Side-chain changes in a minibinder against a glutaredoxin domain-containing protein

Target, a glutaredoxin domain-containing protein from candidate division MSBL1: MHIQVFVEMPPDPCPACGETVELARKLRRNYTVDLIDVNLQRFNRDARAWDDATGGHVPAIRLIRKNGIEWIRGKSEVLRFKEKMEGRS

Starting minibinder, 90 residues: MRLSERDFRAIAAIKDEYFAYNWGNLDVPIEERVLRRLERLVERALGEVDEDGRAFLRELLGAFRRGDRREIERLFARAHREYKAFERRR

This is the structural model for those sequences.
């Protein structure tokens, strides 16, 4: 599974983005995780996909699996995903 | 200084790696292993950028070598401001 994490980083971070980056760092132990600062990468192909899929919502996570793509949008969904992934250990 | 799209792409990759490990209190030192990795990323990026991007990356490399967390984040804030200006021109 390839994971892409979309956040707003300092100087203008989103309220839940620090916690989401911490999750991304932990997930890198077991998965390929891209961390993407949407404040600096509007022309990036992945940032355009994020904007199209979420309407520019942060934090967001794109899960890339063999058979499809899943989007996790916003703080509540990210928290539920974090709990699911921690339960797998 | 006028950073190009190529420059911003290189800077963004380094910023993403920096903040993966260094979010929060500026008084917390950066781990030596993380600094060495960031230095290698900057050194590789020097071959991928334009003249103004190289000047920016040399400043950033110096800050990484000193472990100067406040200067690193000041430089990324500058890149953020330059990026906003770049977007307005496009």
């Amino acid at each position: 599974m390839h994971i892409q994490v979309f956040v707003e980083m300092p100087p203008d971070p989103c309220p839940a983005c620090g916690e989401t980056v911490e999750l991304a760092r932990k997930l890198r132990r077991n998965y390929t995780v891209d961390l993407i600062d949407v404040n600096l990468q509007r022309f990036n192909r992945d940032a355009r996909a994020w904007d199209d899929a979420t309407g520019g919502h942060v934090p967001a996570i794109r899960l890339i699996r063999k058979n499809g793509i899943e989007w996790i949008r916003g703080k509540s969904e990210v928290l539920r995903f974090k709990e699911k992934m921690e339960g797998r250990s | 200084m006028r950073l190009s799209e190529r420059d911003f792409r290189a800077i963004a990759a380094i910023k993403d790696e920096y903040f993966a490990y260094n979010w929060g209190n500026l008084d917390v030192p950066i781990e030596e292993r993380v600094l060495r990795r960031l230095e290698r990323l900057v050194e590789r990026a020097l071959g991928e950028v334009d003249e103004d991007g190289r000047a920016f990356l040399r400043e950033l490399l110096g800050a990484f070598r000193r472990g100067d967390r406040r200067e690193i984040e000041r430089l990324f804030a500058r890149a953020h401001r330059e990026y906003k200006a770049f977007e307005r021109r496009r």

The site on the target comprised a proline-rich loop (Glu8 to Pro13), a helix face (Cys17 to Arg28), a strand (Leu35 to Asp37) and the following loop (Asn39 to Phe43). The binder met it with helices 1 and 4 and the loop after helix 1. All structures and binding outcomes here were predicted by computation, and none was observed experimentally. Each round altered the best binder so far, called the parent, and was compared with it.

1. With p.Asp16Glu/p.Ala20Phe/p.Arg33Trp, the design was more likely to bind, by the model, and became the parent. In helix 1, the longer Glu16 kept hydrogen bonds to target Gln41 and the Asp37 backbone while adding packing along the strand. Phe20 lay against target Ala24, Arg25, Arg28 and Leu35, which alanine had hardly reached. Position 33, in helix 2, made no lasting contact. Better packing plausibly helped, though no change was isolated.

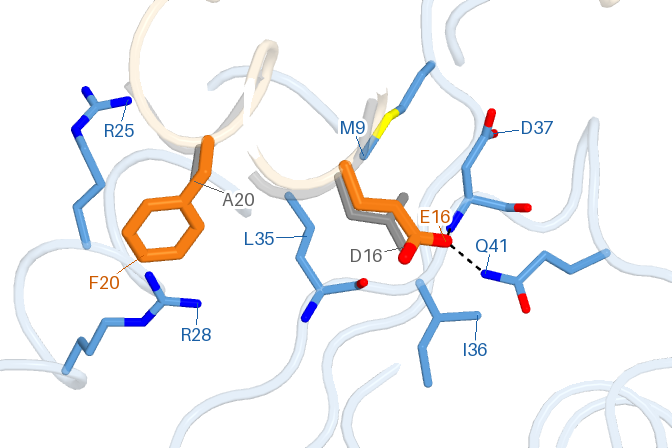
p.Asp16Glu/p.Ala20Phe near target Arg28, Leu35 and Gln41, with old side chains gray, new ones orange and target residues blue. Each close-up shows one of several predicted models, with close polar atoms joined by dashes; some don't hold up in repeat predictions, and the text doesn't count them.

2. The changes p.Glu5Ile/p.Glu16Phe/p.Tyr83Thr were far inferior by the score and were dropped. Phe16 still touched target Met9 and the strand, but its ring could form neither of glutamate's hydrogen bonds. Ile5 in helix 1 and Thr83 in helix 4 only grazed target Phe43, so several losses coincided.

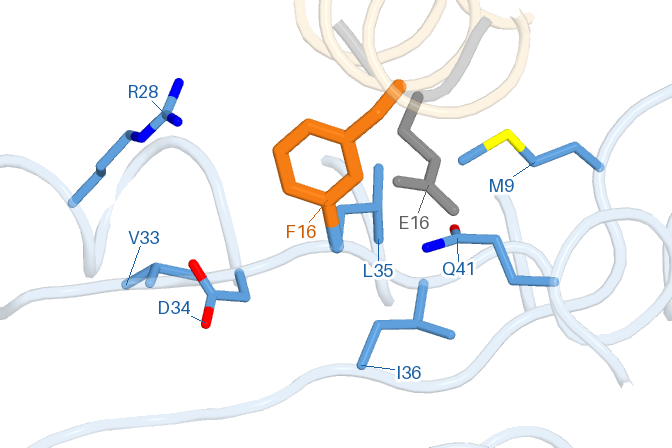
p.Glu16Phe beside target Met9, Leu35, Ile36 and Gln41.

3. After p.Phe20His, the design was about as likely to bind, by the model, and the parent stayed. Histidine retained packing against target Ala24, Arg28 and Leu35. It lost Arg25, which binder Tyr21 picked up. A smaller, more polar ring apparently covered this patch adequately.

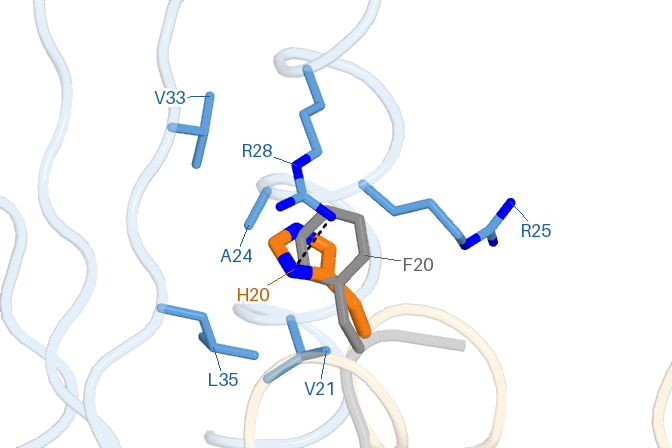
p.Phe20His beside target Ala24, Arg25, Arg28 and Leu35.

4. The variant p.Glu17Arg/p.Phe20Tyr/p.Glu87Asn was expected to be a much weaker binder and was discarded. Reversing the charge at position 17 in helix 1 removed a salt bridge to target Arg28, a plausible cost. Tyr20 also lost target Ala24 and the backbone hydrogen bond to Arg25. Position 87, in helix 4, only brushed target Arg42 before and after.

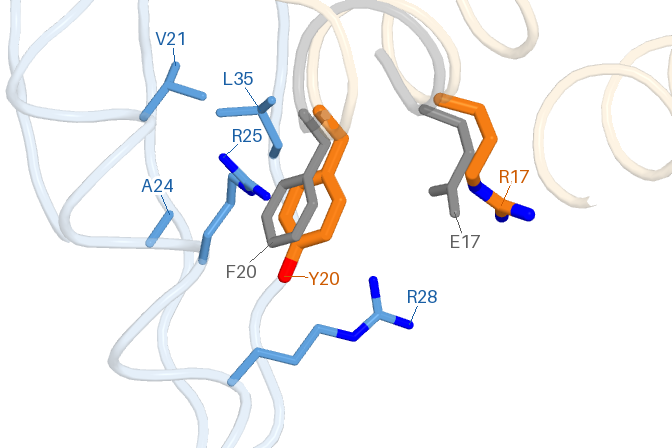
p.Glu17Arg/p.Phe20Tyr facing target Ala24, Arg25, Arg28 and Leu35.

5. On its own, p.Glu16Tyr left the design far less likely to bind, by the model, and was rejected. Tyrosine touched target Met9, Asp37 and Leu40 but lost Leu35, Ile36 and both hydrogen bonds. Binder Ala12 and Lys15 also shed contacts, suggesting that the bulky ring disturbed the fit of helix 1.

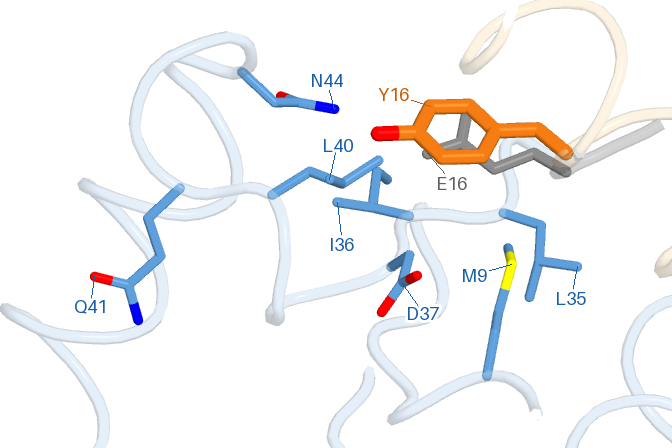
p.Glu16Tyr among target Met9, Asp37, Leu40 and Gln41.

6. The change p.Arg90Gln proved superior by the score and was carried forward. The binder's terminal arginine had sat close to target Arg48, whereas neutral glutamine rested against target Phe43. Relief of repulsion between positive charges was a reasonable explanation, perhaps helped by the new contact.

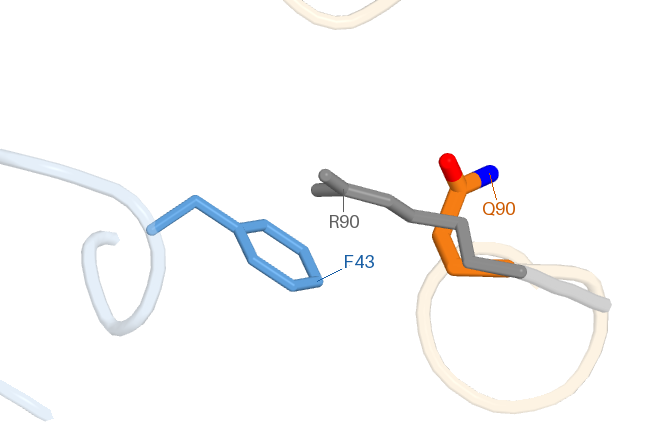
p.Arg90Gln beside target Phe43.

7. Combining p.Glu16Arg/p.Tyr21Met gave what was expected to be a far weaker binder, so the parent remained. Arg16 kept only target Met9 and Leu35, losing both hydrogen bonds; a side chain that donates hydrogen bonds was probably a poor substitute for one that accepts them. Either residue at binder position 21 scarcely met target Arg25 and Arg28.

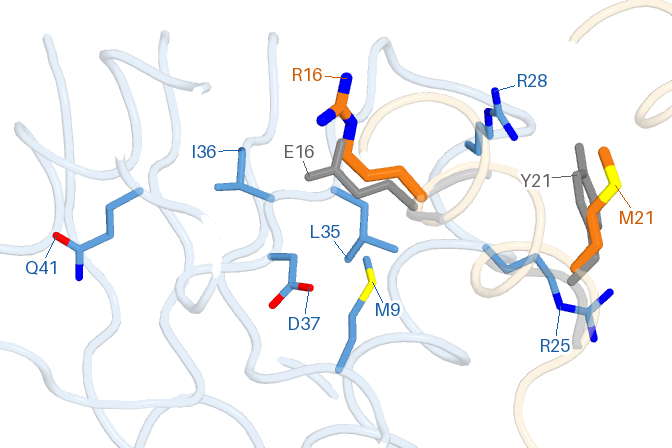
p.Glu16Arg/p.Tyr21Met near target Met9, Arg28, Leu35 and Gln41.

8. With p.Tyr83Val/p.Phe86Val, the design was expected to be a stronger binder and became the parent. In helix 4, Val83 kept target Leu40 but gave up Asn39, Phe43 and a hydrogen bond to the Arg42 backbone. Val86 still touched target Phe43, which gained binder Glu5 and Phe8 as partners and lost Gln90. The smaller side chains may have let this loop settle against helix 1.

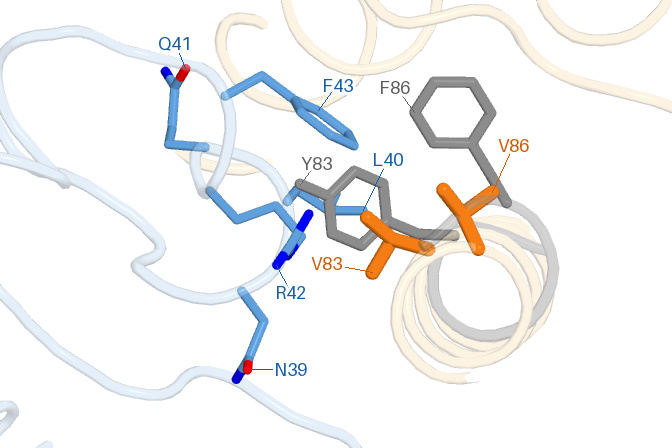
p.Tyr83Val/p.Phe86Val against the target loop from Asn39 to Phe43.

9. The pair p.Ala79Met/p.His80Val was markedly inferior by the score and was set aside. In helix 4, His80 had packed against target Pro11 and Asn39 and hydrogen-bonded to Asp12; nonpolar valine kept only glancing contacts. Met79 touched target Leu40 as alanine had, while binder Ala12 lost Leu40 and Gln41. Lost polar bonding, crowding or both could have been responsible.

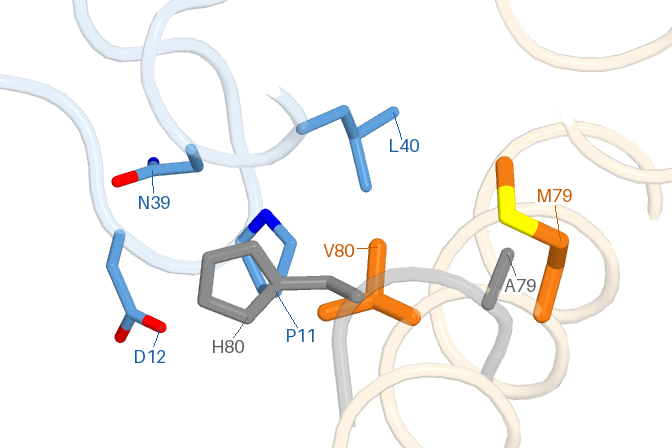
p.Ala79Met/p.His80Val near target Pro11, Asp12, Asn39 and Leu40.

10. The design carrying p.Trp23Val/p.Glu87Ala was much less likely to bind, by the model, and was dropped. From the loop after helix 1, Trp23 had spread its broad ring over target Met9, Pro10, Pro13, Cys17, Gly18 and Val21. Valine left this largely nonpolar surface and touched only target Arg25. Ala87 also forfeited the parent's salt bridge to target Arg42, so either loss could have contributed.

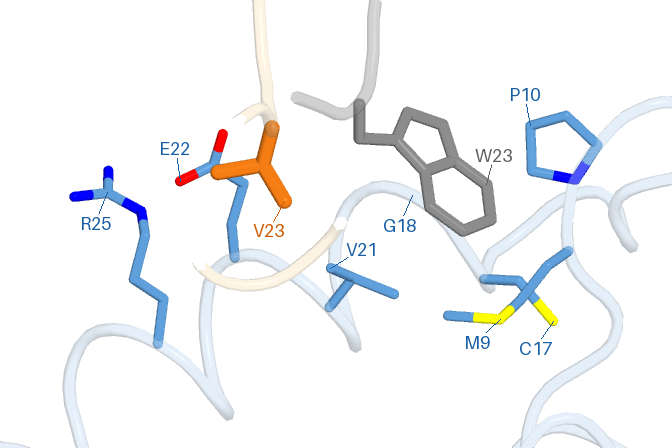
p.Trp23Val near target Met9, Pro10, Cys17, Val21 and Arg25.

11. Alone, p.Val83Phe was inferior by the score, and valine stayed. The ring added target Asn39, Arg42 and Phe43 to the Leu40 contact, but binder Phe8 lost Phe43 and Glu16 lost its packing against Gln41. Bulk here seemed to compete with helix 1, consistent with round 8.

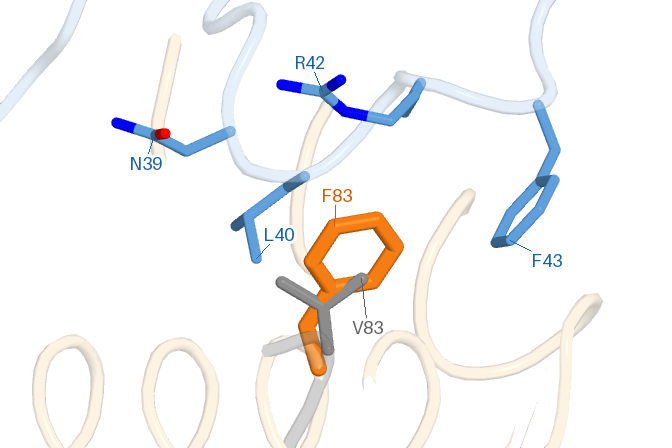
p.Val83Phe beside target Asn39, Leu40, Arg42 and Phe43.

12. The changes p.Phe8Tyr/p.Phe20Ala/p.Lys84Arg yielded what was expected to be a weaker binder and were not kept. In helix 1, Tyr8 added target Leu40, but Ala20 largely vacated the patch between the target's helix and strand. In helix 4, Arg84 preserved a hydrogen bond to target Asn39 while bringing positive charge near Arg42. Lost packing and repulsion were both plausible costs.

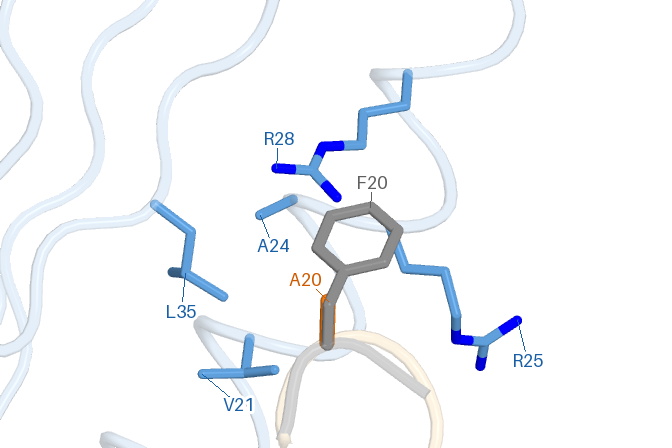
p.Phe20Ala opposite target Ala24, Arg25, Arg28 and Leu35.

13. By the model, p.Trp23Ile/p.Val83Trp/p.Glu87Pro made the design far less likely to bind, and the parent stood. Of tryptophan's partners, Ile23 retained only target Val21. Trp83 gained contacts, including a hydrogen bond to the target Asn39 backbone, but restored bulk at that loop. Pro87 lost the salt bridge to target Arg42 and may have strained helix 4.

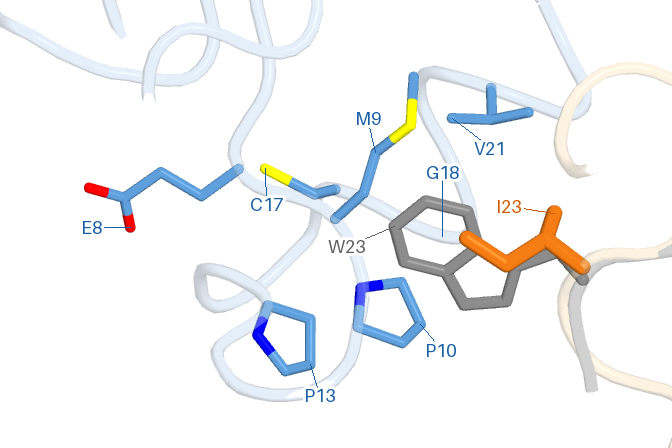
p.Trp23Ile near target Met9, Pro10, Pro13, Cys17 and Val21.

14. The substitution p.Glu16Asn was inferior by the score and was rejected. The shorter amide hydrogen-bonded to the backbone of target Leu35 and Asp37 but no longer reached Gln41. Keeping polar bonds to the strand may explain why it cost less than tyrosine had.

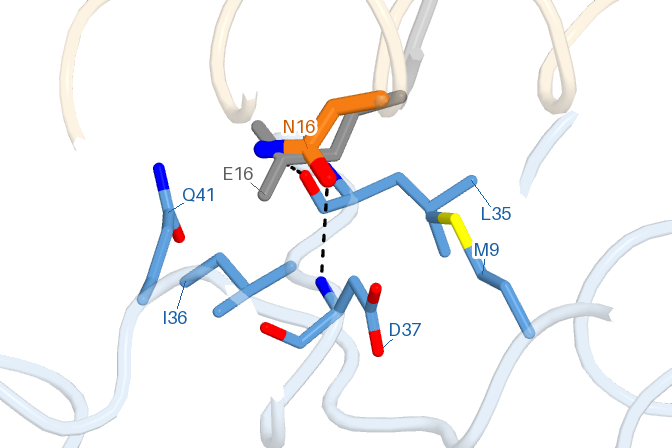
p.Glu16Asn beside target Leu35, Ile36, Asp37 and Gln41.

15. For p.Phe20Arg/p.Tyr21Phe, the expectation was a much weaker binder, and the parent was retained. Arg20 gained a hydrogen bond to the target Val33 backbone, but lost Ala24 and Arg25 and placed its charge beside Arg28. Binder position 21 stayed marginal, making repulsion and lost packing at position 20 the likelier causes.

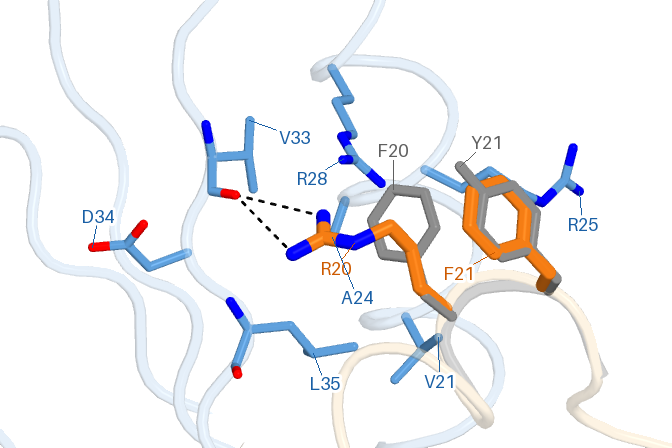
p.Phe20Arg/p.Tyr21Phe near target Arg25, Arg28, Val33 and Leu35.

16. With p.Phe19Asp, the design was far inferior by the score and was discarded. Phe19 in helix 1 had covered target Met9 and Pro10, and a small charged group presumably suited that nonpolar surface badly. The variant could not be placed reliably on the target, so its contacts remained uncertain.

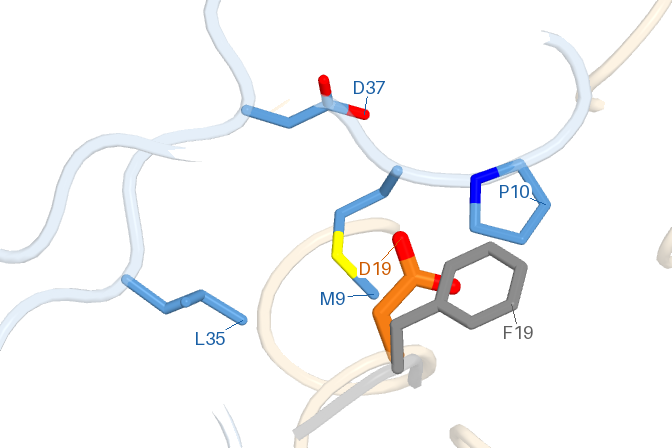
p.Phe19Asp near target Met9, Pro10, Leu35 and Asp37.

The best design came from round 8 and carried p.Asp16Glu/p.Ala20Phe/p.Arg33Trp/p.Tyr83Val/p.Phe86Val/p.Arg90Gln. Its interface was confidently predicted, and it was expected to be a far stronger binder than the starting design.

Final minibinder: MRLSERDFRAIAAIKEEYFFYNWGNLDVPIEEWVLRRLERLVERALGEVDEDGRAFLRELLGAFRRGDRREIERLFARAHREVKAVERRQ

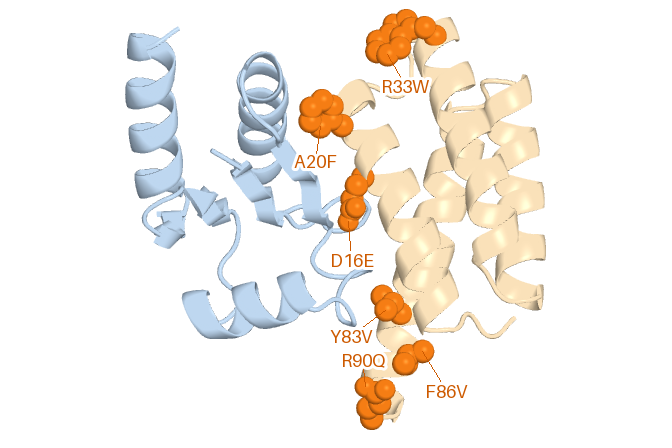
The final complex, with the target pale blue, the binder pale orange and side chains differing from the start as orange spheres.

The predictions favored an interface built on binder helix 1 and the loop after it. Phe19 and Trp23 supplied aromatic cover for the target surface around Met9 and Pro10. Position 20 suited a ring, phenylalanine or histidine, against target Ala24, Arg28 and Leu35. Position 16 favored glutamate, bonding to target Gln41 and the Asp37 backbone, over aromatic, basic or shorter amide replacements.

Around that core, the favored design paired binder Lys15, Glu17 and Glu87 with target Asp37, Arg28 and Arg42, respectively, and binder His80 with target Asp12, though none of these pairings was tested alone. In helix 4, valine was preferred to phenylalanine at position 83 and was accommodated at 86. The predictions argued against small replacements for Phe19 or Trp23, crowding the target's Leu40 to Phe43 loop, and positive charge near target Arg28, Arg42 or Arg48.